What a nanobody needs to bind a deazaflavin-dependent oxidoreductase

The target was a nitroreductase family deazaflavin-dependent oxidoreductase from the Terrabacteria group, possibly one domain of it. The binder was a 113-residue nanobody. Structures and binding changes all came from computational prediction, not from experiments.

Target sequence: MAPRWAMRIVWRVDKLLDRVSGGRIDTRRSMGMSRLFLTTTGRRSGEQREVATFFLPVGAGFAVIPSNVGSDKPPAWWLNLQASPEGSVRIGRAIPRPVLAREATTEEVAELWPRFVTAYPMYARYSEMTTRHIPIVILEPR

Starting nanobody: DVQLQASGGGSVQAGGSLRLSCVASQNNINFYAMGWYRQVPGSQRERVALIYKKHADYAGSVEGRFTISRDNAKNSIYLQMNNLKPEDSAVYYCRAFNRRDYWGQGTQVTVSS

Modelled complex:
Amino acid sequence: MAPRWAMRIVWRVDKLLDRVSGGRIDTRRSMGMSRLFLTTTGRRSGEQREVATFFLPVGAGFAVIPSNVGSDKPPAWWLNLQASPEGSVRIGRAIPRPVLAREATTEEVAELWPRFVTAYPMYARYSEMTTRHIPIVILEPR
Amino acid sequence: DVQLQASGGGSVQAGGSLRLSCVASQNNINFYAMGWYRQVPGSQRERVALIYKKHADYAGSVEGRFTISRDNAKNSIYLQMNNLKPEDSAVYYCRAFNRRDYWGQGTQVTVSS
Repeated sequence: MAPRWAMRIVWRVDKLLDRVSGGRIDTRRSMGMSRLFLTTTGRRSGEQREVATFFLPVGAGFAVIPSNVGSDKPPAWWLNLQASPEGSVRIGRAIPRPVLAREATTEEVAELWPRFVTAYPMYARYSEMTTRHIPIVILEPR
Repeated sequence: DVQLQASGGGSVQAGGSLRLSCVASQNNINFYAMGWYRQVPGSQRERVALIYKKHADYAGSVEGRFTISRDNAKNSIYLQMNNLKPEDSAVYYCRAFNRRDYWGQGTQVTVSS
């Protein structure tokens, strides 16, 4: 089982490769799931913050999981979206698109959680590492 | 390896009540969610009720009549079914998922008019 710090290093490397390549390198993590780059507004600073995360397509939008590698604290990007649900999403070299965030419904969770775990089994491990409710977040185009 | 044992089905007249139980073979596994589904022959299996992290949700057709509950210590879920209607007749399957998606063998519910 990979420790949290190792997984954070892996995500930092993926973000660095995207930055230096201008979006030309898509480093797959496993199981065929792609990543998106989500920009949120910092809830304290007001500054734009960008993170990379795996996603699954849902209609015209995207489902993402604020797992923070199983930490008891939500990731900053989810806290930012709870304060201000407006953000933008970029996949590869595509032009960033505006989105609004919401929590997935129970029906969506029932469909999406098994798909996320099949594609990236570590999400199940992350949910076991904390008592925090780890939701699925839907990023809807606006 | 986890097995789900569903029980509590049976025959009842319309307006009656039944309580379904589903027990996981291991009580030390933290499932992300557990729930009940039902299937009438020739139809797709449909969600009846789901519970995750203390949030419960129901299909519209059973809302107000059915109640799901979860006992984490026994790794069990229950479905209290009140005011049963003939259209509630189906095989009821329990489901639990996190790392894997587990299904019970099903228990038959038959509601006669």

Numbering runs sequentially along each chain rather than following an antibody scheme. The starting design sat across a helical region of the target and the loop after it. In CDR1, Tyr32 lay against target Val109 and Trp113 and hydrogen-bonded to the Ile134 backbone. In CDR2, Leu50, Tyr52 and Asp57 gathered around target Thr106, while Lys53 bonded to the Arg132 backbone. In CDR3, Phe97 covered target Ala110, Trp113 and Pro114, and Asn98 bonded to Trp113, Ser127 and the Ala124 backbone.

Design 1. The nanobody edits were I29T/H55N/R99Y. Ile29 had no stable contact, His55 grazed target His133, and Arg99 brushed target Val117 and Ala124. Predicted binding was greatly improved, and this became the working design. Tyr99 rested against target Ala124 and Glu128 and hydrogen-bonded to the latter, while Thr29 and Asn55 made no lasting contact. Elsewhere, Tyr32 reached target His133, Lys53 bonded to the Ser127 backbone, and framework Arg47 met Thr106 as Tyr52 left it. Tyrosine's ring and hydroxyl plausibly helped, though no edit was tested alone.

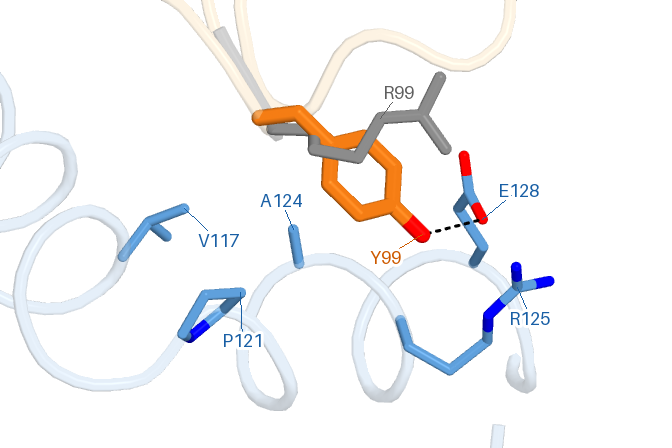
R99Y near target Ala124 and Glu128, with the old side chain gray, the new one orange and target residues blue. Throughout, dashed lines are the polar contacts of just the one model drawn; the text counts only contacts that most of the models share.

Design 2. Next came K53Y/N98M/D101L. Lys53 had bonded to the target backbone at Ser127 and Thr130, Asn98 had held its three polar partners, and Asp101 had skimmed target Pro114. This design scored far below the working design, with no reliable placement on the target. Methionine cannot reproduce an amide's hydrogen bonds, and tyrosine lacks lysine's flexible reach, so either could have been responsible.

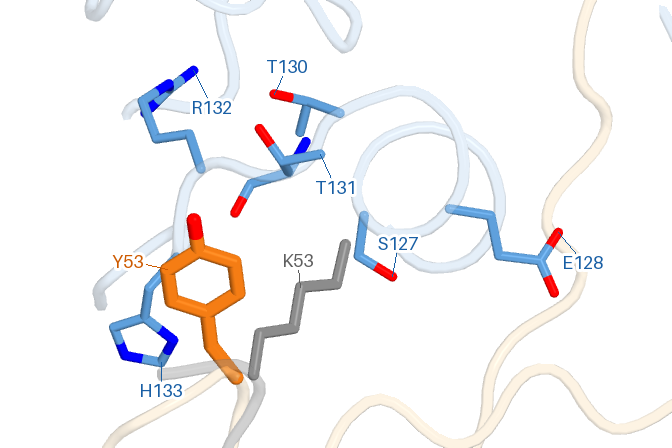
K53Y beside target Ser127, Thr130 and Thr131.

Design 3. A56I/D57S/Y99R changed the non-contacting Ala56, the Asp57 that bonded to target Thr106, and the Tyr99 at target Ala124 and Glu128. It was predicted to bind much more weakly. Ile56 found no partner, and Ser57 touched Thr106 without a hydrogen bond. Arg99 formed a salt bridge with Glu128 but lay near target Arg125, where like charges may have repelled.

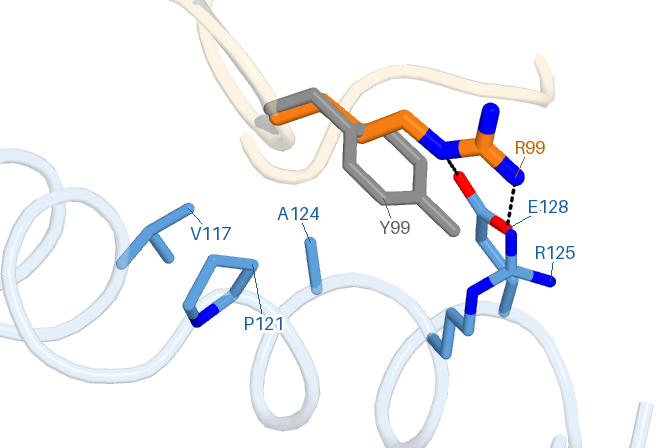
Y99R among target Ala124, Arg125 and Glu128.

Design 4. In Y32Q/F97N/Y99F, the outgoing residues were Tyr32 on target Val109, Trp113 and His133, Phe97 on Trp113 and Pro114, and Tyr99 at Glu128. Predicted binding fell sharply, and the complex was uncertain. Two rings around target Trp113 had become polar amides, probably sacrificing hydrophobic burial, and Phe99 had no hydroxyl to offer Glu128.

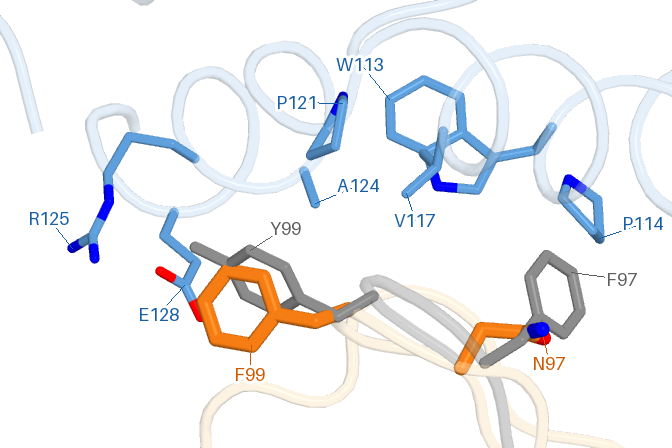
Y99F and F97N with target Trp113, Pro114 and Glu128.

Design 5. Y32W/Y52V/Y99A replaced Tyr32 and Tyr52, which both touched target Val109 and His133, and Tyr99 at target Glu128. The result scored far below the working design and had no dependable binding geometry. Tryptophan may have crowded its site, while valine and alanine were probably too short to fill theirs.

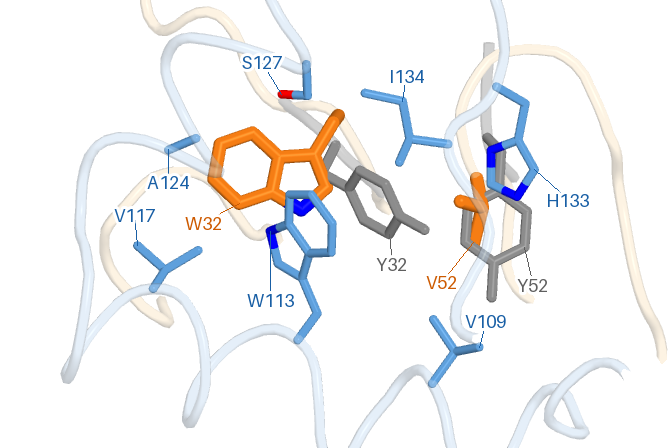
Y32W and Y52V near target Val109, Trp113 and His133.

Design 6. L50E/Y52E/Y99G altered Leu50 on target Thr106, Tyr52 on Val109 and His133, and Tyr99 on Ala124 and Glu128. Predicted binding was greatly reduced, with no clear docking arrangement. Burying two carboxylates against largely uncharged surface would likely be costly, and glycine left no side chain at 99.

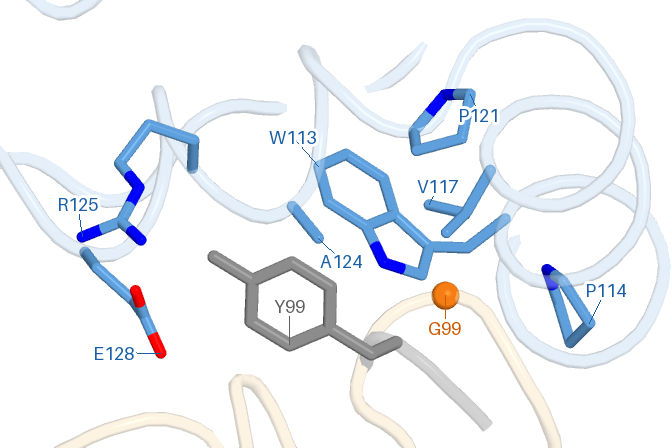
Y99G facing target Ala124 and Glu128.

Design 7. D57S/Y99R again changed the partners of target Thr106 and Glu128, this time leaving Ala56 in place. It was predicted to bind more weakly than the working design. Ser57 kept the hydrogen bond to Thr106 and Arg99 made its salt bridge, but Tyr32 lost target His133. The salt bridge apparently did not compensate for what the pair gave up. The drop was milder than in design 3, suggesting that Ile56 had added a cost its contacts did not explain.

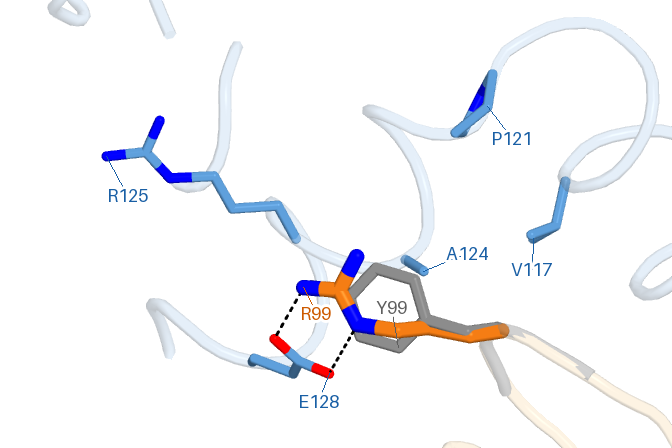
Y99R alongside target Ala124 and Glu128.

Design 8. The edits were N30R/Y52F. Asn30 had leaned on target Glu128, and Tyr52 on target Val109 and His133. This design was predicted to bind much more tightly and became the working design. Phe52 kept both contacts and added target Thr106, whereas Arg30 only grazed Glu128. Losing a hydroxyl with no evident partner may have let the ring settle better, but arginine's attraction to Glu128 could also have contributed.

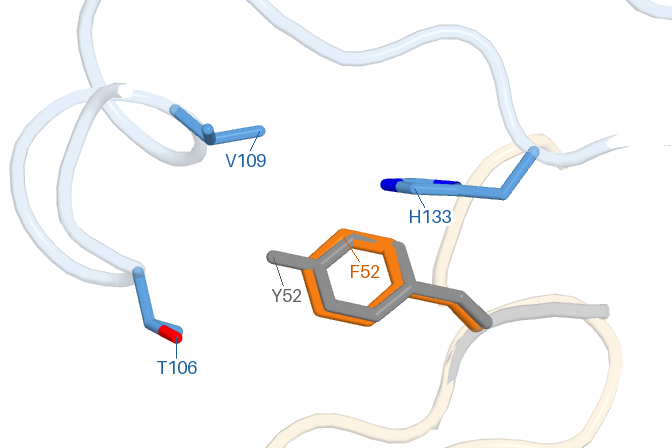
Y52F against target Thr106, Val109 and His133.

Design 9. R95L/Y99W replaced Arg95, which hydrogen-bonded to the backbone of target Ala110, and Tyr99, which bonded to target Glu128. It scored far below the new working design, and its position on the target was unresolved. Leucine's side chain cannot donate that bond, and tryptophan's larger ring may have fitted poorly.

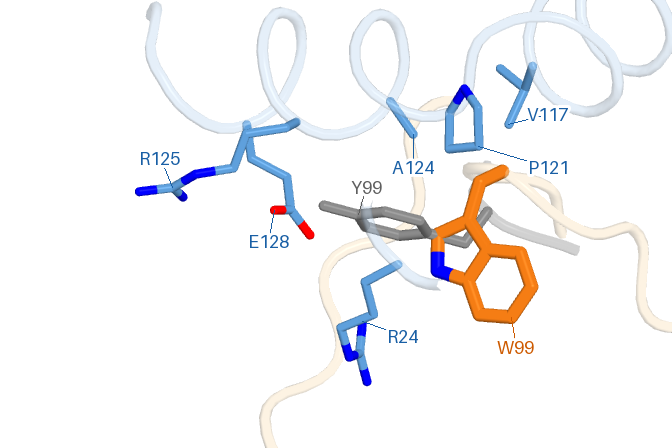
Y99W near target Ala124, Arg125 and Glu128.

Design 10. F52Y/K53N/Y99R involved Phe52 on target Thr106, Val109 and His133, Lys53 along the target's Ser127 to Arg132 stretch, and Tyr99 at Glu128. Predicted binding dropped steeply. Tyr52 missed Val109, and Asn53 bonded to His133 in place of lysine's backbone partners. Arg99 paired with Glu128 and Arg30 gained the Thr130 backbone, but Tyr32 lost His133 and Arg47 lost Thr106. The new polar links seemingly could not repay the lost packing and backbone bonds.

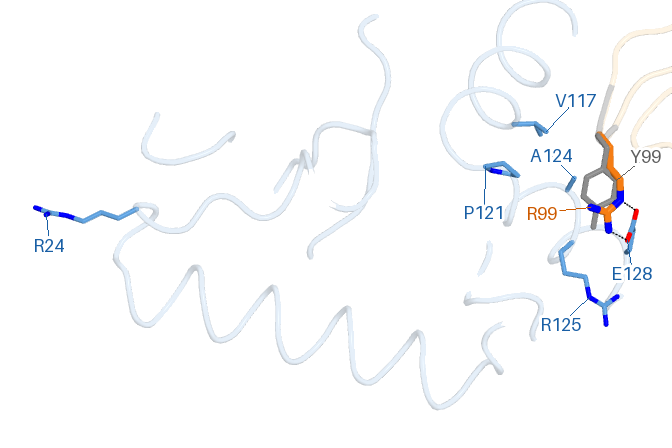
Y99R with target Val117, Ala124 and Glu128.

Design 11. K53H/D101Y changed Lys53, bonded to the target backbone at Ser127 and Thr130, and Asp101, at the fringe of target Pro114. The design was predicted to bind far more weakly, without a trustworthy complex. Histidine, shorter and mostly neutral, probably could not bridge both carbonyls, although Tyr101 may also have interfered.

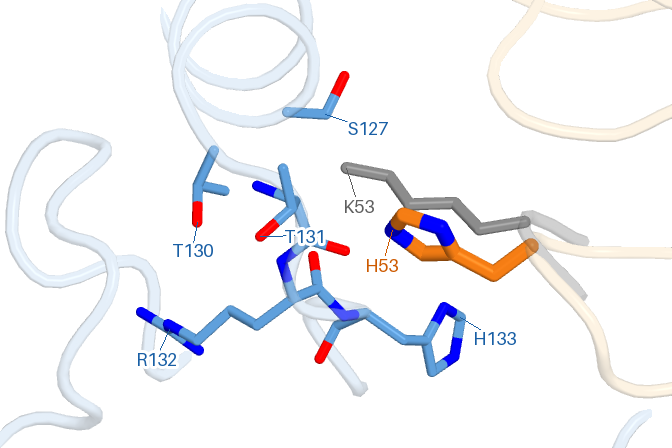
K53H next to target Ser127, Thr130 and Arg132.

Design 12. Y32S/L50K/R95D exchanged Tyr32 at target Val109, Trp113, His133 and Ile134, Leu50 at Thr106, and Arg95 at the Ala110 backbone. Predicted binding was heavily reduced, and no convincing placement emerged. The loss of a central ring, a new charge at a packing position and the removal of a hydrogen-bond donor were all plausible causes.

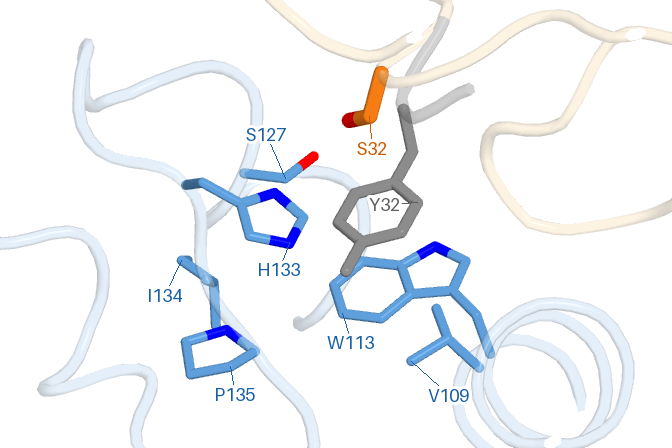
Y32S amid target Val109, Trp113, His133 and Ile134.

Design 13. F97A/Y99E changed Phe97 over target Ala110, Trp113 and Pro114, and Tyr99 beside target Glu128. It scored far below the working design, with an uncertain binding mode. Alanine likely left the hydrophobic patch uncovered, while Glu99 would have faced another negative charge.

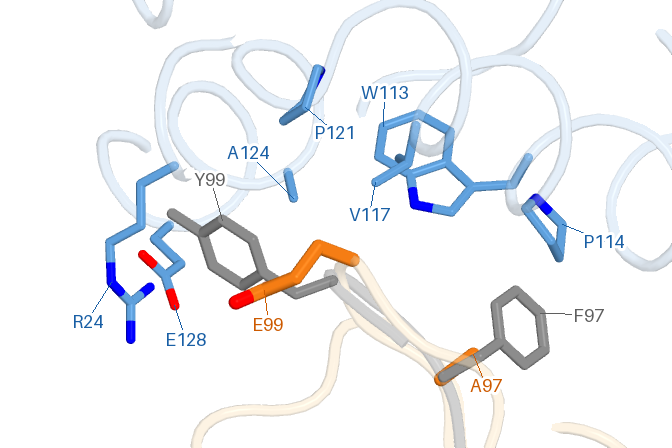
Y99E and F97A near target Trp113, Pro114 and Glu128.

Design 14. Y32W/F97P replaced the two rings flanking target Trp113, Tyr32 and Phe97. Much weaker binding was predicted, and the interface could not be modelled reliably. Both newcomers were largely nonpolar, so shape probably mattered: tryptophan is bulkier, and proline is small and could have bent CDR3.

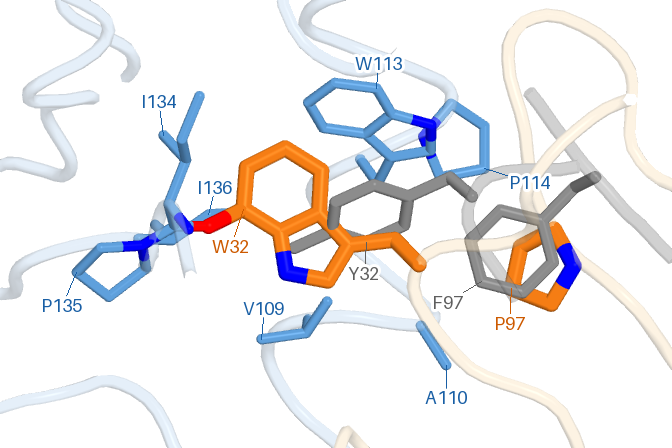
Y32W and F97P around target Val109, Trp113 and Pro114.

Design 15. R95K/F97V/N98Q altered Arg95 at the target's Ala110 backbone, Phe97 on Trp113 and Pro114, and Asn98 among Trp113, Ala124 and Ser127. Predicted binding was greatly reduced, with no settled arrangement. Each edit kept its chemical class but changed its reach, which suggests that this part of CDR3 needed a precise fit.

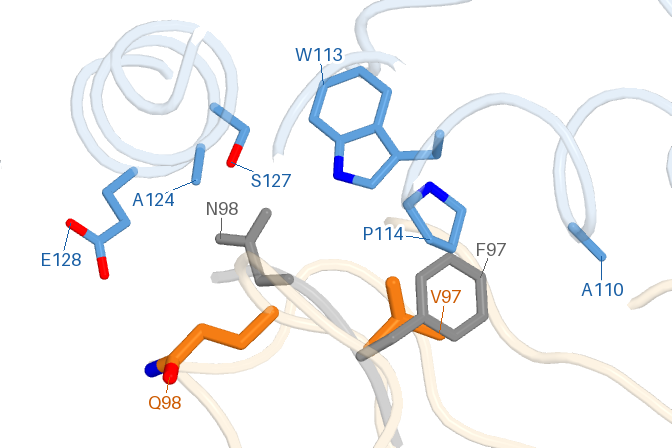
N98Q and F97V with target Trp113, Ala124 and Ser127.

Design 16. K53D/Y99W replaced Lys53 at the target's Ser127 and Thr130 backbone and Tyr99 at Ala124 and Glu128. It scored far below the working design and lacked a credible placement. Aspartate cannot donate hydrogen bonds to carbonyls, and tryptophan may again have been too bulky.

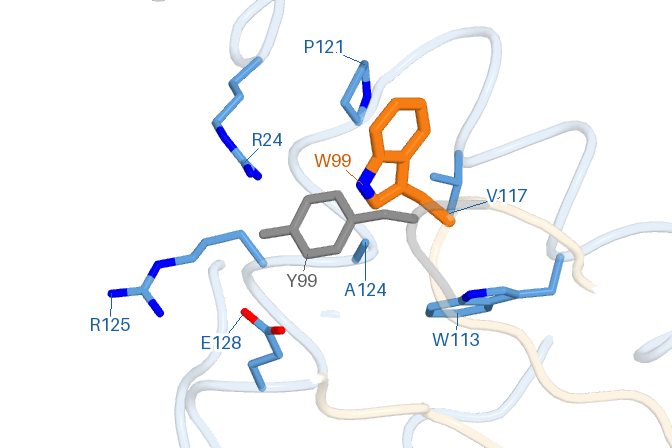
Y99W beside target Pro121, Ala124 and Glu128.

Design 8 was the best overall, carrying I29T/N30R/Y52F/H55N/R99Y. It was predicted to bind much more tightly than the start, with a confidently modelled interface.

Final nanobody: DVQLQASGGGSVQAGGSLRLSCVASQNNTRFYAMGWYRQVPGSQRERVALIFKKNADYAGSVEGRFTISRDNAKNSIYLQMNNLKPEDSAVYYCRAFNYRDYWGQGTQVTVSS

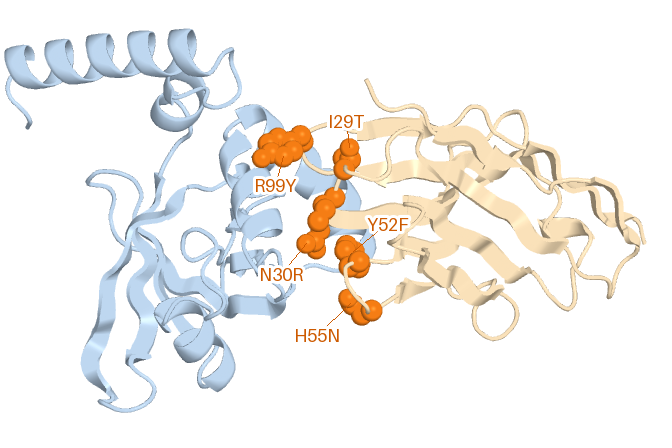
The final complex, with the target pale blue, the binder pale orange and side chains that differ from the start as orange spheres.

Because edits always came in groups, the preferences at single positions remain inferences. The predictions favored aromatic rings of the right size on the nanobody: Tyr32 and Phe97 around target Trp113, Phe52 on Thr106, Val109 and His133, and Tyr99 on Ala124 with its hydroxyl toward Glu128. They also favored well-placed polar groups: Lys53 and Arg95 reaching the target backbone, and Asn98 linking target Trp113, Ala124 and Ser127. Nanobody Leu50, Asp57 and Arg47 surrounded target Thr106, with Arg47 also forming a salt bridge to Glu107. The predictions argued against shrinking or enlarging the rings, putting charges at 50 or 52, replacing the hydrogen-bond donors, or trading Tyr99 for a salt bridge.